Substitutions in an antibody Fv designed against a GCN5-related N-acetyltransferase

The target is a GCN5-related N-acetyltransferase from Flavobacteriales.

Target sequence: MEIRIELQENDQQKEFFLYDGDKKIGELTFSVKDGYMIINHTGVNVEYRGQGLAEKLVLKGIDYAKENNLKIRPYCSYVSNYMMKHPEYQDIL

Starting Fv, numbered sequentially along each chain: VH: QVQLVQSGAEVKKPGSSVKVSCKASGGSINDDPINWVRQAPGQGLEWMGGIIAVYGRTNYAQKFQGRVTITADKSTSTAYMELSSLRSEDTAVYYCARPAEYDPSSGELKLVWGQGTTVTVSS VL: QSVLTQPPSASGTPGQRVTISCSGSSSNGGIPFINWYQQLPGTAPKLLIYDNDDRLSGVPDRFSGSKSGTSASLAISGLQSEDEADYYCAADDFVILGPVFGGGIKLTVL

This is the structural model for those sequences.
């Protein structure tokens, strides 16, 4: 298993794609508005779940927000619940 | 498509309790919070509290702390709000709602509210 | 904690433009994003505008939102009789995981 995460952009949205080799197996979808990283979706293909891969996507998103001096607005229940369980991220909400 | 369906209208006496149910149906169960909001006649919307069932976490508005209990049964996808020591000013429509969440299939933000449950408190 | 304040009422005549206001603050700074809800009599609220100015599909483009500093506005151009409703500004508080509502504005179409 050769896991990597790549940023893809278009005019309206950005995505972190999760790959196993050449196979896309997940994504985190977001936009940037008014100093916020607005996270709309986080998903991992069902056959890859239970391996901590969705967490890798969320951590990549949090790193992106910190690197770009953004706060996070989580319109995605996975990210919202993750950040609620980890109070060290409360200051970037 | 997920829908929130609430229990029917209730008439209660002062000093009693009411328990309103809110069942999620028409889609997969997820771990989203369920919030309770009420609206008394001629008044605005008022958040009462919420629950995240998978974590067993509740949060209550200070006004209702001690009188409201919010619970959930994940096996039936049903949340409950119980308000005790009812007074006439508790006469209201009670709504359950999910937080705003982006729906990737429609490409837009979605808000899901139940149809409302009228609770009337009178002697 | 966040506080959202709206005047209690507003009015206009068909075809006019009306602006509905909301002001808000938080003890940790301003409230960055305001949502707007429409509540027709006897119905649950419907989301019109989210994140200050993003209109949901199916909402007529005569509804527009804006925000400047602590003040947010919902503008309705070409006012129609069916626009008579209560309008709420709101913010999601991701710390308490619940919404904060303004007191609501009753819009009357004369």

All structures and changes in binding are computational predictions, unconfirmed by measurement.

The light-chain D54Q form of the binder is predicted to grip the target less tightly than the starting Fv, which is the initial template. Asp54, in CDR-L2, forms a salt bridge with target Lys33 that neutral glutamine cannot reproduce. The lost charge is a plausible cause, although the variant cannot be placed reliably on the target.

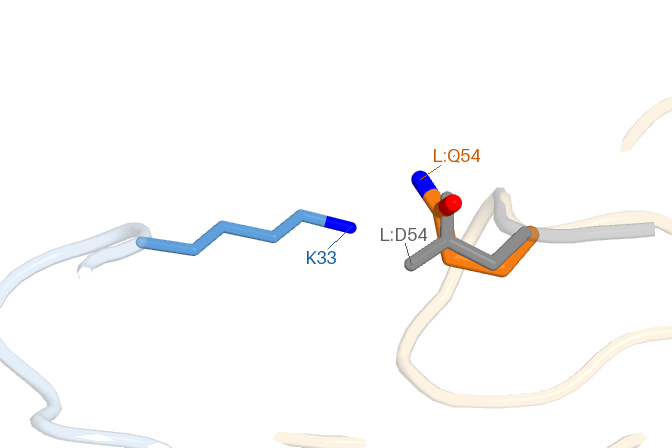
Light-chain D54Q near target Lys33, with the old side chain in gray, the new one in orange and the target in blue. The close-ups each come from a single predicted structure, whose polar contacts are dashed; the description keeps to bonds found in a majority of the models.

Predicted binding after heavy-chain Y55Q + light-chain D53Y is much weaker. In the template, Tyr55 of CDR-H2 rests against target Asn81, and Asp53 of CDR-L2 makes another salt bridge with target Lys33. Either loss could matter, but the variant's binding mode is uncertain.

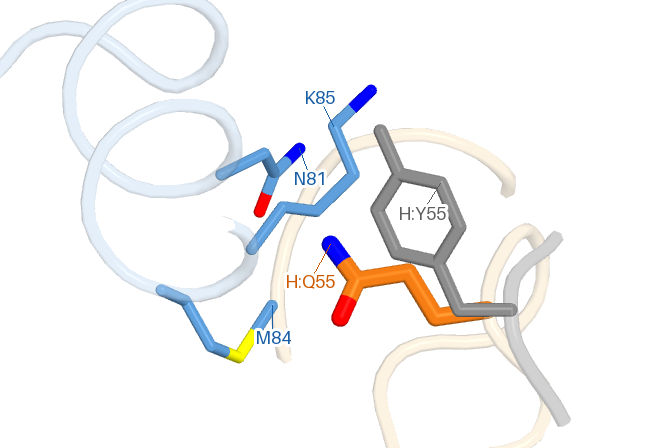
Heavy-chain Y55Q, overlaid on the template pose, with target Asn81, Met84 and Lys85.

Set against the template, the heavy-chain L109M variant is about equal in computed binding. Leu109 of CDR-H3 has no stable target contact, and methionine only grazes target Tyr75. The substitution is not kept.

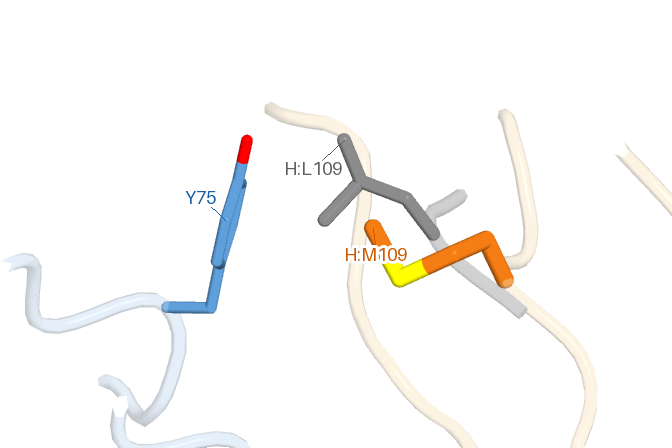
Heavy-chain L109M with target Tyr75.

Introducing heavy-chain D31N + light-chain V95R is expected to leave binding essentially intact. Neither original residue engages the target steadily. In a shifted pose, Asn31 of CDR-H1 makes a backbone hydrogen bond to target Asn81, and Arg95 of CDR-L3 lies against target Leu93. These contacts bring no evident net benefit, and the template stands.

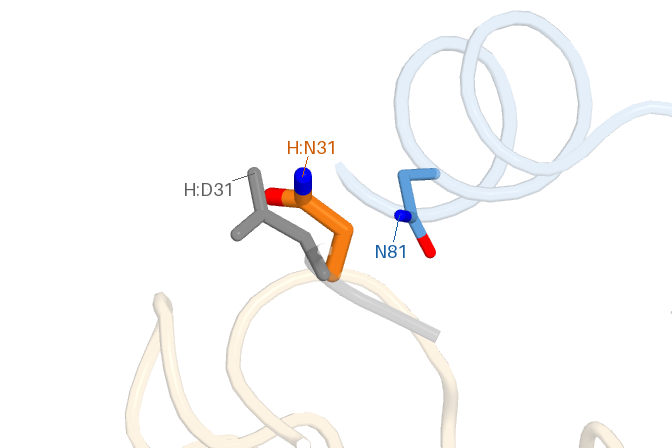
Heavy-chain D31N with target Asn81.

The light-chain D51Q form is predicted to grip the target far more tightly and becomes the template. This CDR-L2 position keeps its backbone hydrogen bond to target Lys33. Elsewhere, light-chain Gly29 and Gly30 gain backbone hydrogen bonds to target Arg73, while heavy-chain Tyr55 leaves target Asn81. Removing one charge from an acidic loop may help the neighboring CDR-L1 settle onto the target.

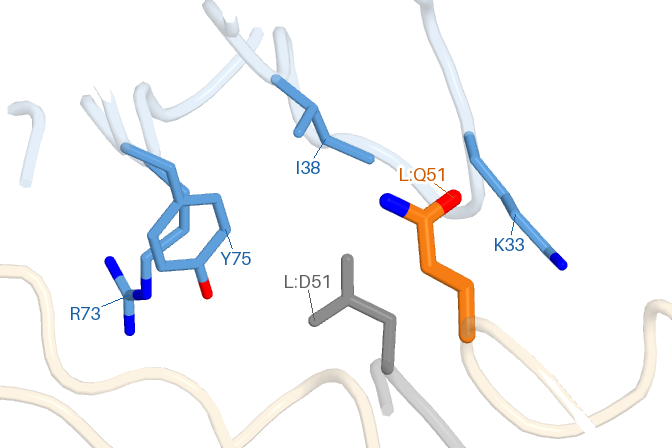
Light-chain D51Q with target Lys33, Ile38, Arg73 and Tyr75.

Modelled binding after light-chain P32Y is weaker. Pro32 of CDR-L1 sits against target Tyr36 and Arg73, whereas tyrosine meets target Arg73, Pro74 and Tyr75. The binder moves, and light-chain Gly29 and Gly30 lose their hydrogen bonds, suggesting that the compact, rigid proline supports the loop's fit.

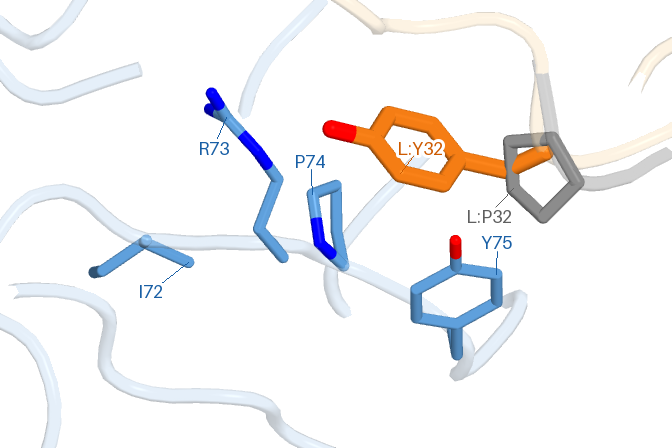
Light-chain P32Y with target Arg73, Pro74 and Tyr75, the old binder overlaid on the new pose.

Compared with the template, the light-chain G30R + V95R variant is inferior in predicted binding. Arg30 of CDR-L1 finds no lasting partner and gives up glycine's backbone hydrogen bond to target Arg73. Position 95 stays peripheral, brushing target Met84 and Gln90 in place of Ser80 and Met84. The pose changes and light-chain Gly29 also loses its bond, so a loosened CDR-L1 may be responsible.

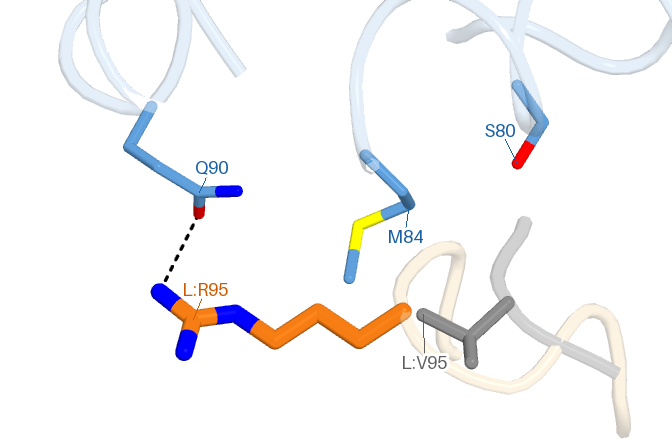
Light-chain V95R with target Ser80, Met84 and Gln90.

Introducing light-chain G30R + F33L is predicted to raise binding, and both substitutions enter the template. Here Arg30 hydrogen-bonds to target Asn69 and to the backbones of target Gly35 and Asn69, and lies along target Lys71 despite their like charges. Leu33 retains phenylalanine's contacts with target Tyr36 and Ile38 but drops those with Lys33 and Asp34. The smaller side chain may permit the shifted pose in which arginine finds partners, although its effect is not isolated.

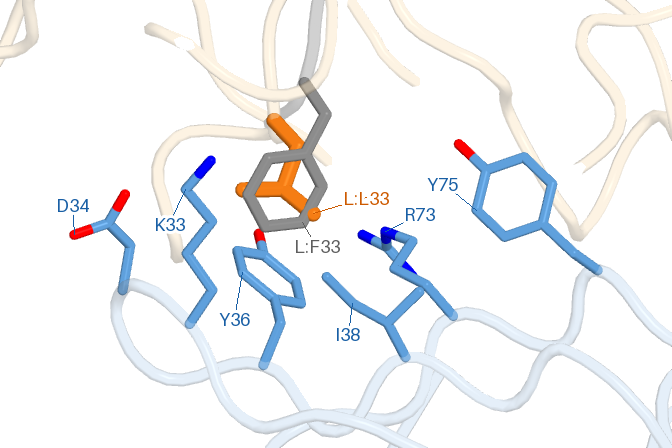
Light-chain F33L with target Lys33, Asp34, Tyr36 and Ile38.

The light-chain P99V form is computed to hold the target far less tightly. Neither residue at this CDR-L3 position makes steady target contact, yet the binder repositions and light-chain Asn28 loses target Lys71 and Leu93. New salt bridges elsewhere do not compensate. Proline probably acts indirectly by constraining loop shape.

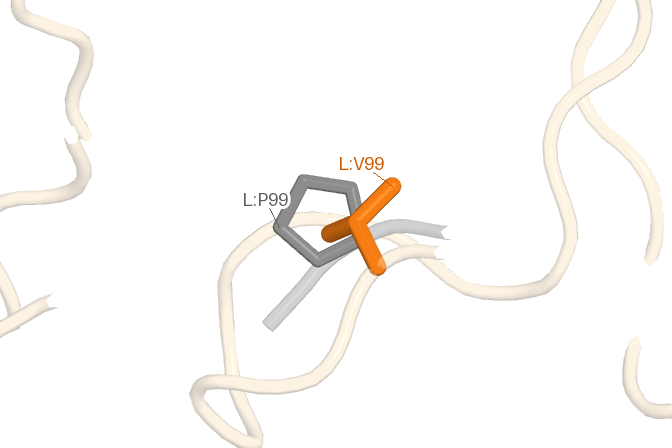
Light-chain P99V, the old binder overlaid on the new pose.

Predicted binding after light-chain I31L + Q51D is weaker. Ile31 of CDR-L1 makes a backbone hydrogen bond to target Tyr36, whereas leucine merely skims target Asp34. Asp51 keeps the bond to target Lys33 but trades contact with target Ile38 for packing and a hydrogen bond at Tyr75, and the pose shifts. The result agrees with the earlier preference for Gln51, though either substitution could contribute.

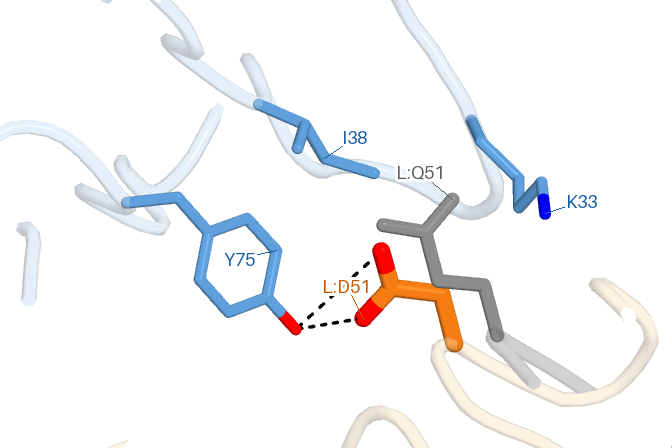
Light-chain Q51D with target Lys33, Ile38 and Tyr75.

Against the template, the light-chain N28Q variant shows inferior computed binding. Asn28 of CDR-L1 nestles against target Lys71 and Leu93 and hydrogen-bonds to the latter's backbone. Glutamine makes only a hydrogen bond to target Lys71, and light-chain Arg30 loses a bond to target Asn69. The extra methylene appears to misplace the amide.

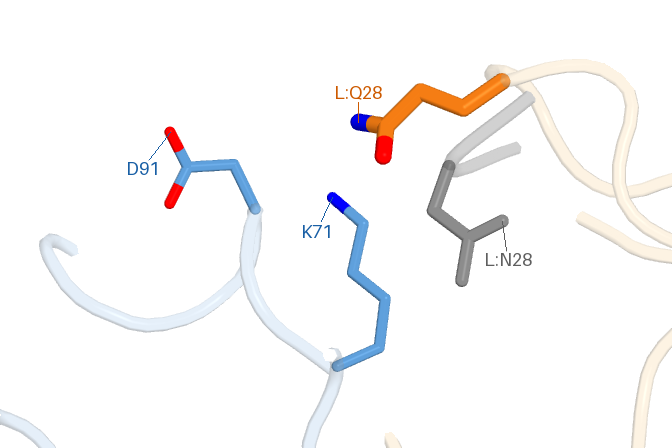
Light-chain N28Q with target Lys71 and Asp91, the old binder overlaid on the new pose.

Introducing heavy-chain E108G is expected to leave binding about the same, and it is not kept. Neither residue at this CDR-H3 position engages the target steadily. New contacts from heavy-chain Leu109 to target Tyr75 and from light-chain Leu97 to target Met84 bring no clear advantage.

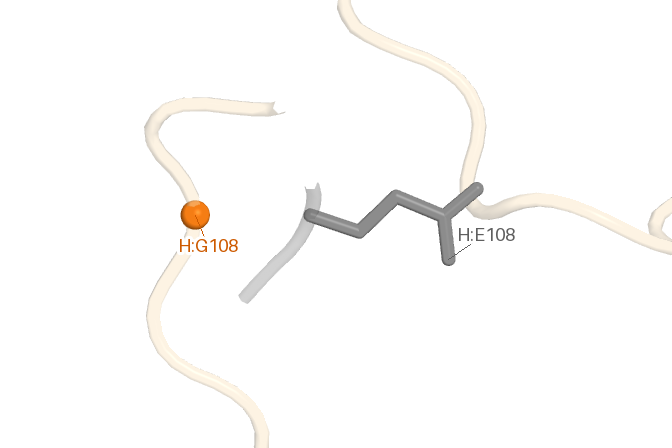
Heavy-chain E108G, the old binder overlaid on the new pose.

The heavy-chain L109G + light-chain V95R form is predicted to grip about as tightly as the template, which is retained. Position 109 lacks a stable contact before and after. Arg95 replaces valine's glancing contact with target Met84 by a hydrogen bond to the target Gln90 backbone, which may only repay the cost of shedding water.

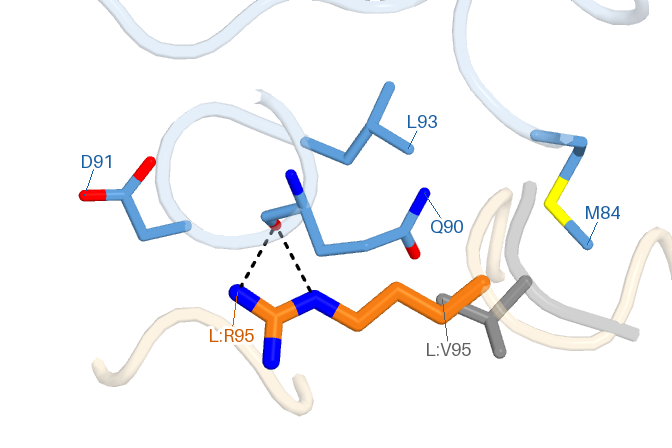
Light-chain V95R with target Met84, Gln90, Asp91 and Leu93.

Modelled binding after heavy-chain D31N + light-chain R30G is weaker. As the binder shifts, the backbone hydrogen bond of heavy-chain residue 31 moves from target Ser77 to Asn81. Gly30 loses all of arginine's contacts, and light-chain Asn28 loses its bond to target Leu93, making R30G the likelier cause.

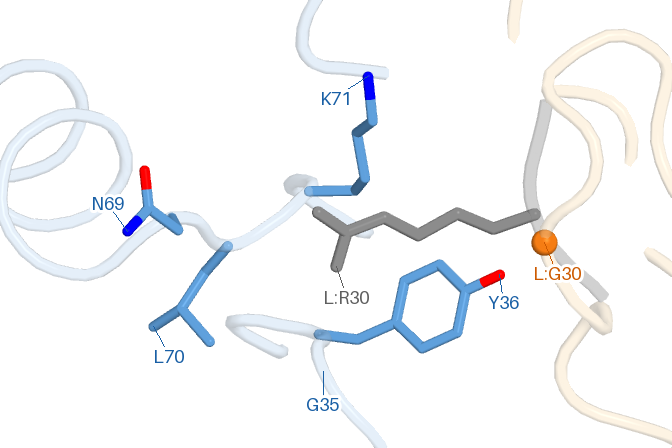
Light-chain R30G with target Gly35, Asn69 and Lys71.

The heavy-chain D31N + E108G variant is practically indistinguishable from the template in predicted binding and is not adopted. Asn31 preserves the hydrogen bond to target Ser77, which uses the binder's backbone and so needs no side-chain charge. Position 108 again has no steady partner.

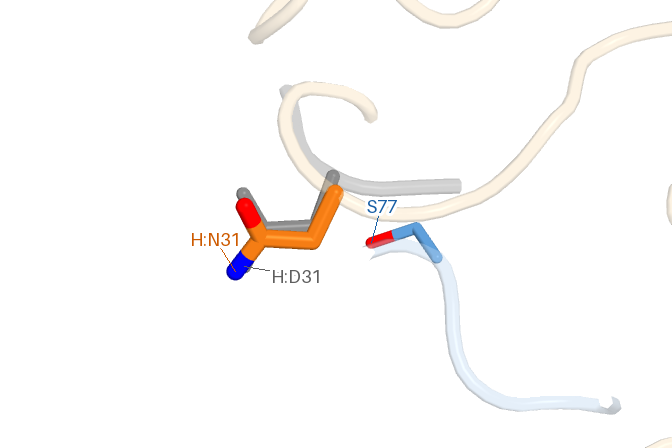
Heavy-chain D31N with target Ser77.

Introducing heavy-chain P99L + E101G is predicted to raise binding, and this variant becomes the template. Neither original CDR-H3 residue has a stable target contact. Leu99 now packs against target Tyr75, while Gly101 lightly touches target Asn40 and Tyr75. A nonpolar side chain suits the aromatic ring, and glycine may give the loop room to adjust, but their contributions cannot be separated.

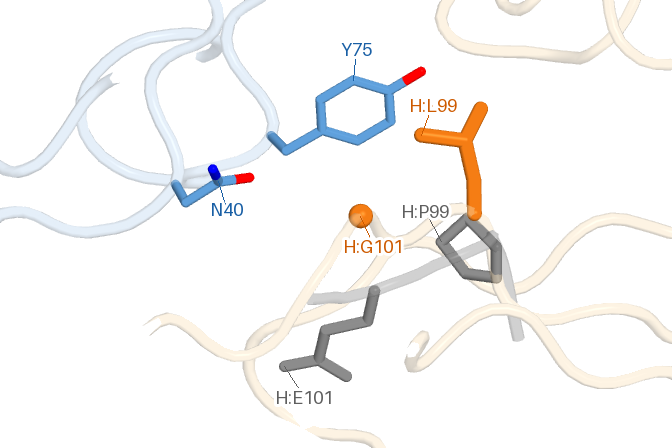
Heavy-chain P99L + E101G with target Asn40 and Tyr75.

The light-chain R30G form is predicted to grip the target less tightly. Glycine forfeits the contacts with target Gly35, Asn69 and Lys71, while light-chain Asn28 and Ile31 lose their hydrogen bonds to target Leu93 and Tyr36, respectively. This single substitution isolates the value of Arg30 in this template and suggests that it steadies the surrounding loop.

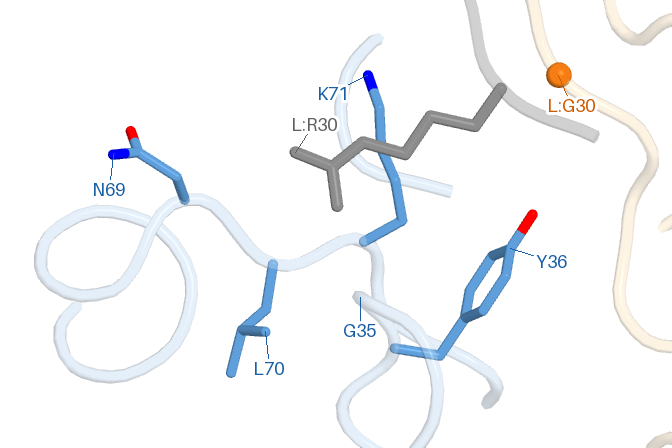
Light-chain R30G with target Gly35, Tyr36, Asn69 and Lys71.

The best design carries heavy-chain P99L + E101G and light-chain G30R + F33L + D51Q. Its interface is modelled with confidence, and its predicted binding is far stronger than that of the starting Fv.

Final sequence: VH: QVQLVQSGAEVKKPGSSVKVSCKASGGSINDDPINWVRQAPGQGLEWMGGIIAVYGRTNYAQKFQGRVTITADKSTSTAYMELSSLRSEDTAVYYCARLAGYDPSSGELKLVWGQGTTVTVSS VL: QSVLTQPPSASGTPGQRVTISCSGSSSNGRIPLINWYQQLPGTAPKLLIYQNDDRLSGVPDRFSGSKSGTSASLAISGLQSEDEADYYCAADDFVILGPVFGGGIKLTVL

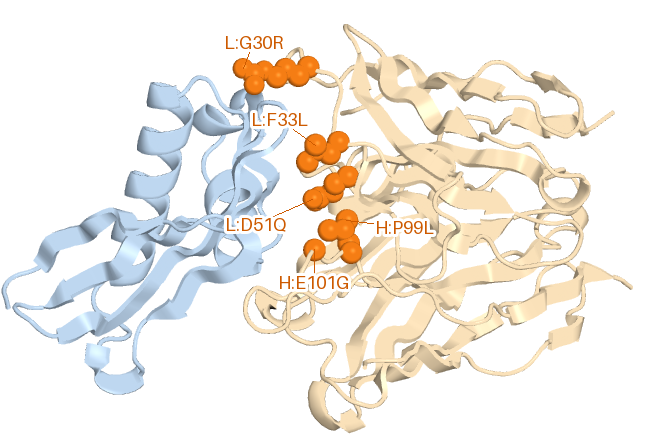
The final complex, with the target in pale blue, the binder in pale orange and the side chains that differ from the start as orange spheres.

The predictions favor a binder whose CDR-L1 fits closely against this target. Light-chain position 28 needs a short amide beside target Lys71 and Leu93, and position 30 an arginine reaching target Gly35 and Asn69. That arginine makes its contacts only in variants that also carry light-chain Leu33, which lies against target Tyr36 and Ile38. In CDR-L2, light-chain position 51 prefers glutamine to aspartate, while Asp54 and, less certainly, Asp53 are worth keeping opposite target Lys33. In CDR-H3, heavy-chain Leu99 and Gly101 are favored as a pair, with the leucine joining light-chain Asp92 and Phe94 around target Tyr75. Heavy-chain Tyr55 and Arg57 cover the target helix around Asn81, though neither is tested alone.

The predictions argue against lengthening light-chain Asn28, stripping the Arg30 side chain, neutralizing the partners of target Lys33, or putting bulkier residues in place of light-chain Pro32 and Pro99. The substitutions tried at heavy-chain positions 31, 108 and 109 and light-chain position 95 offer no predicted gain, even where they add a contact.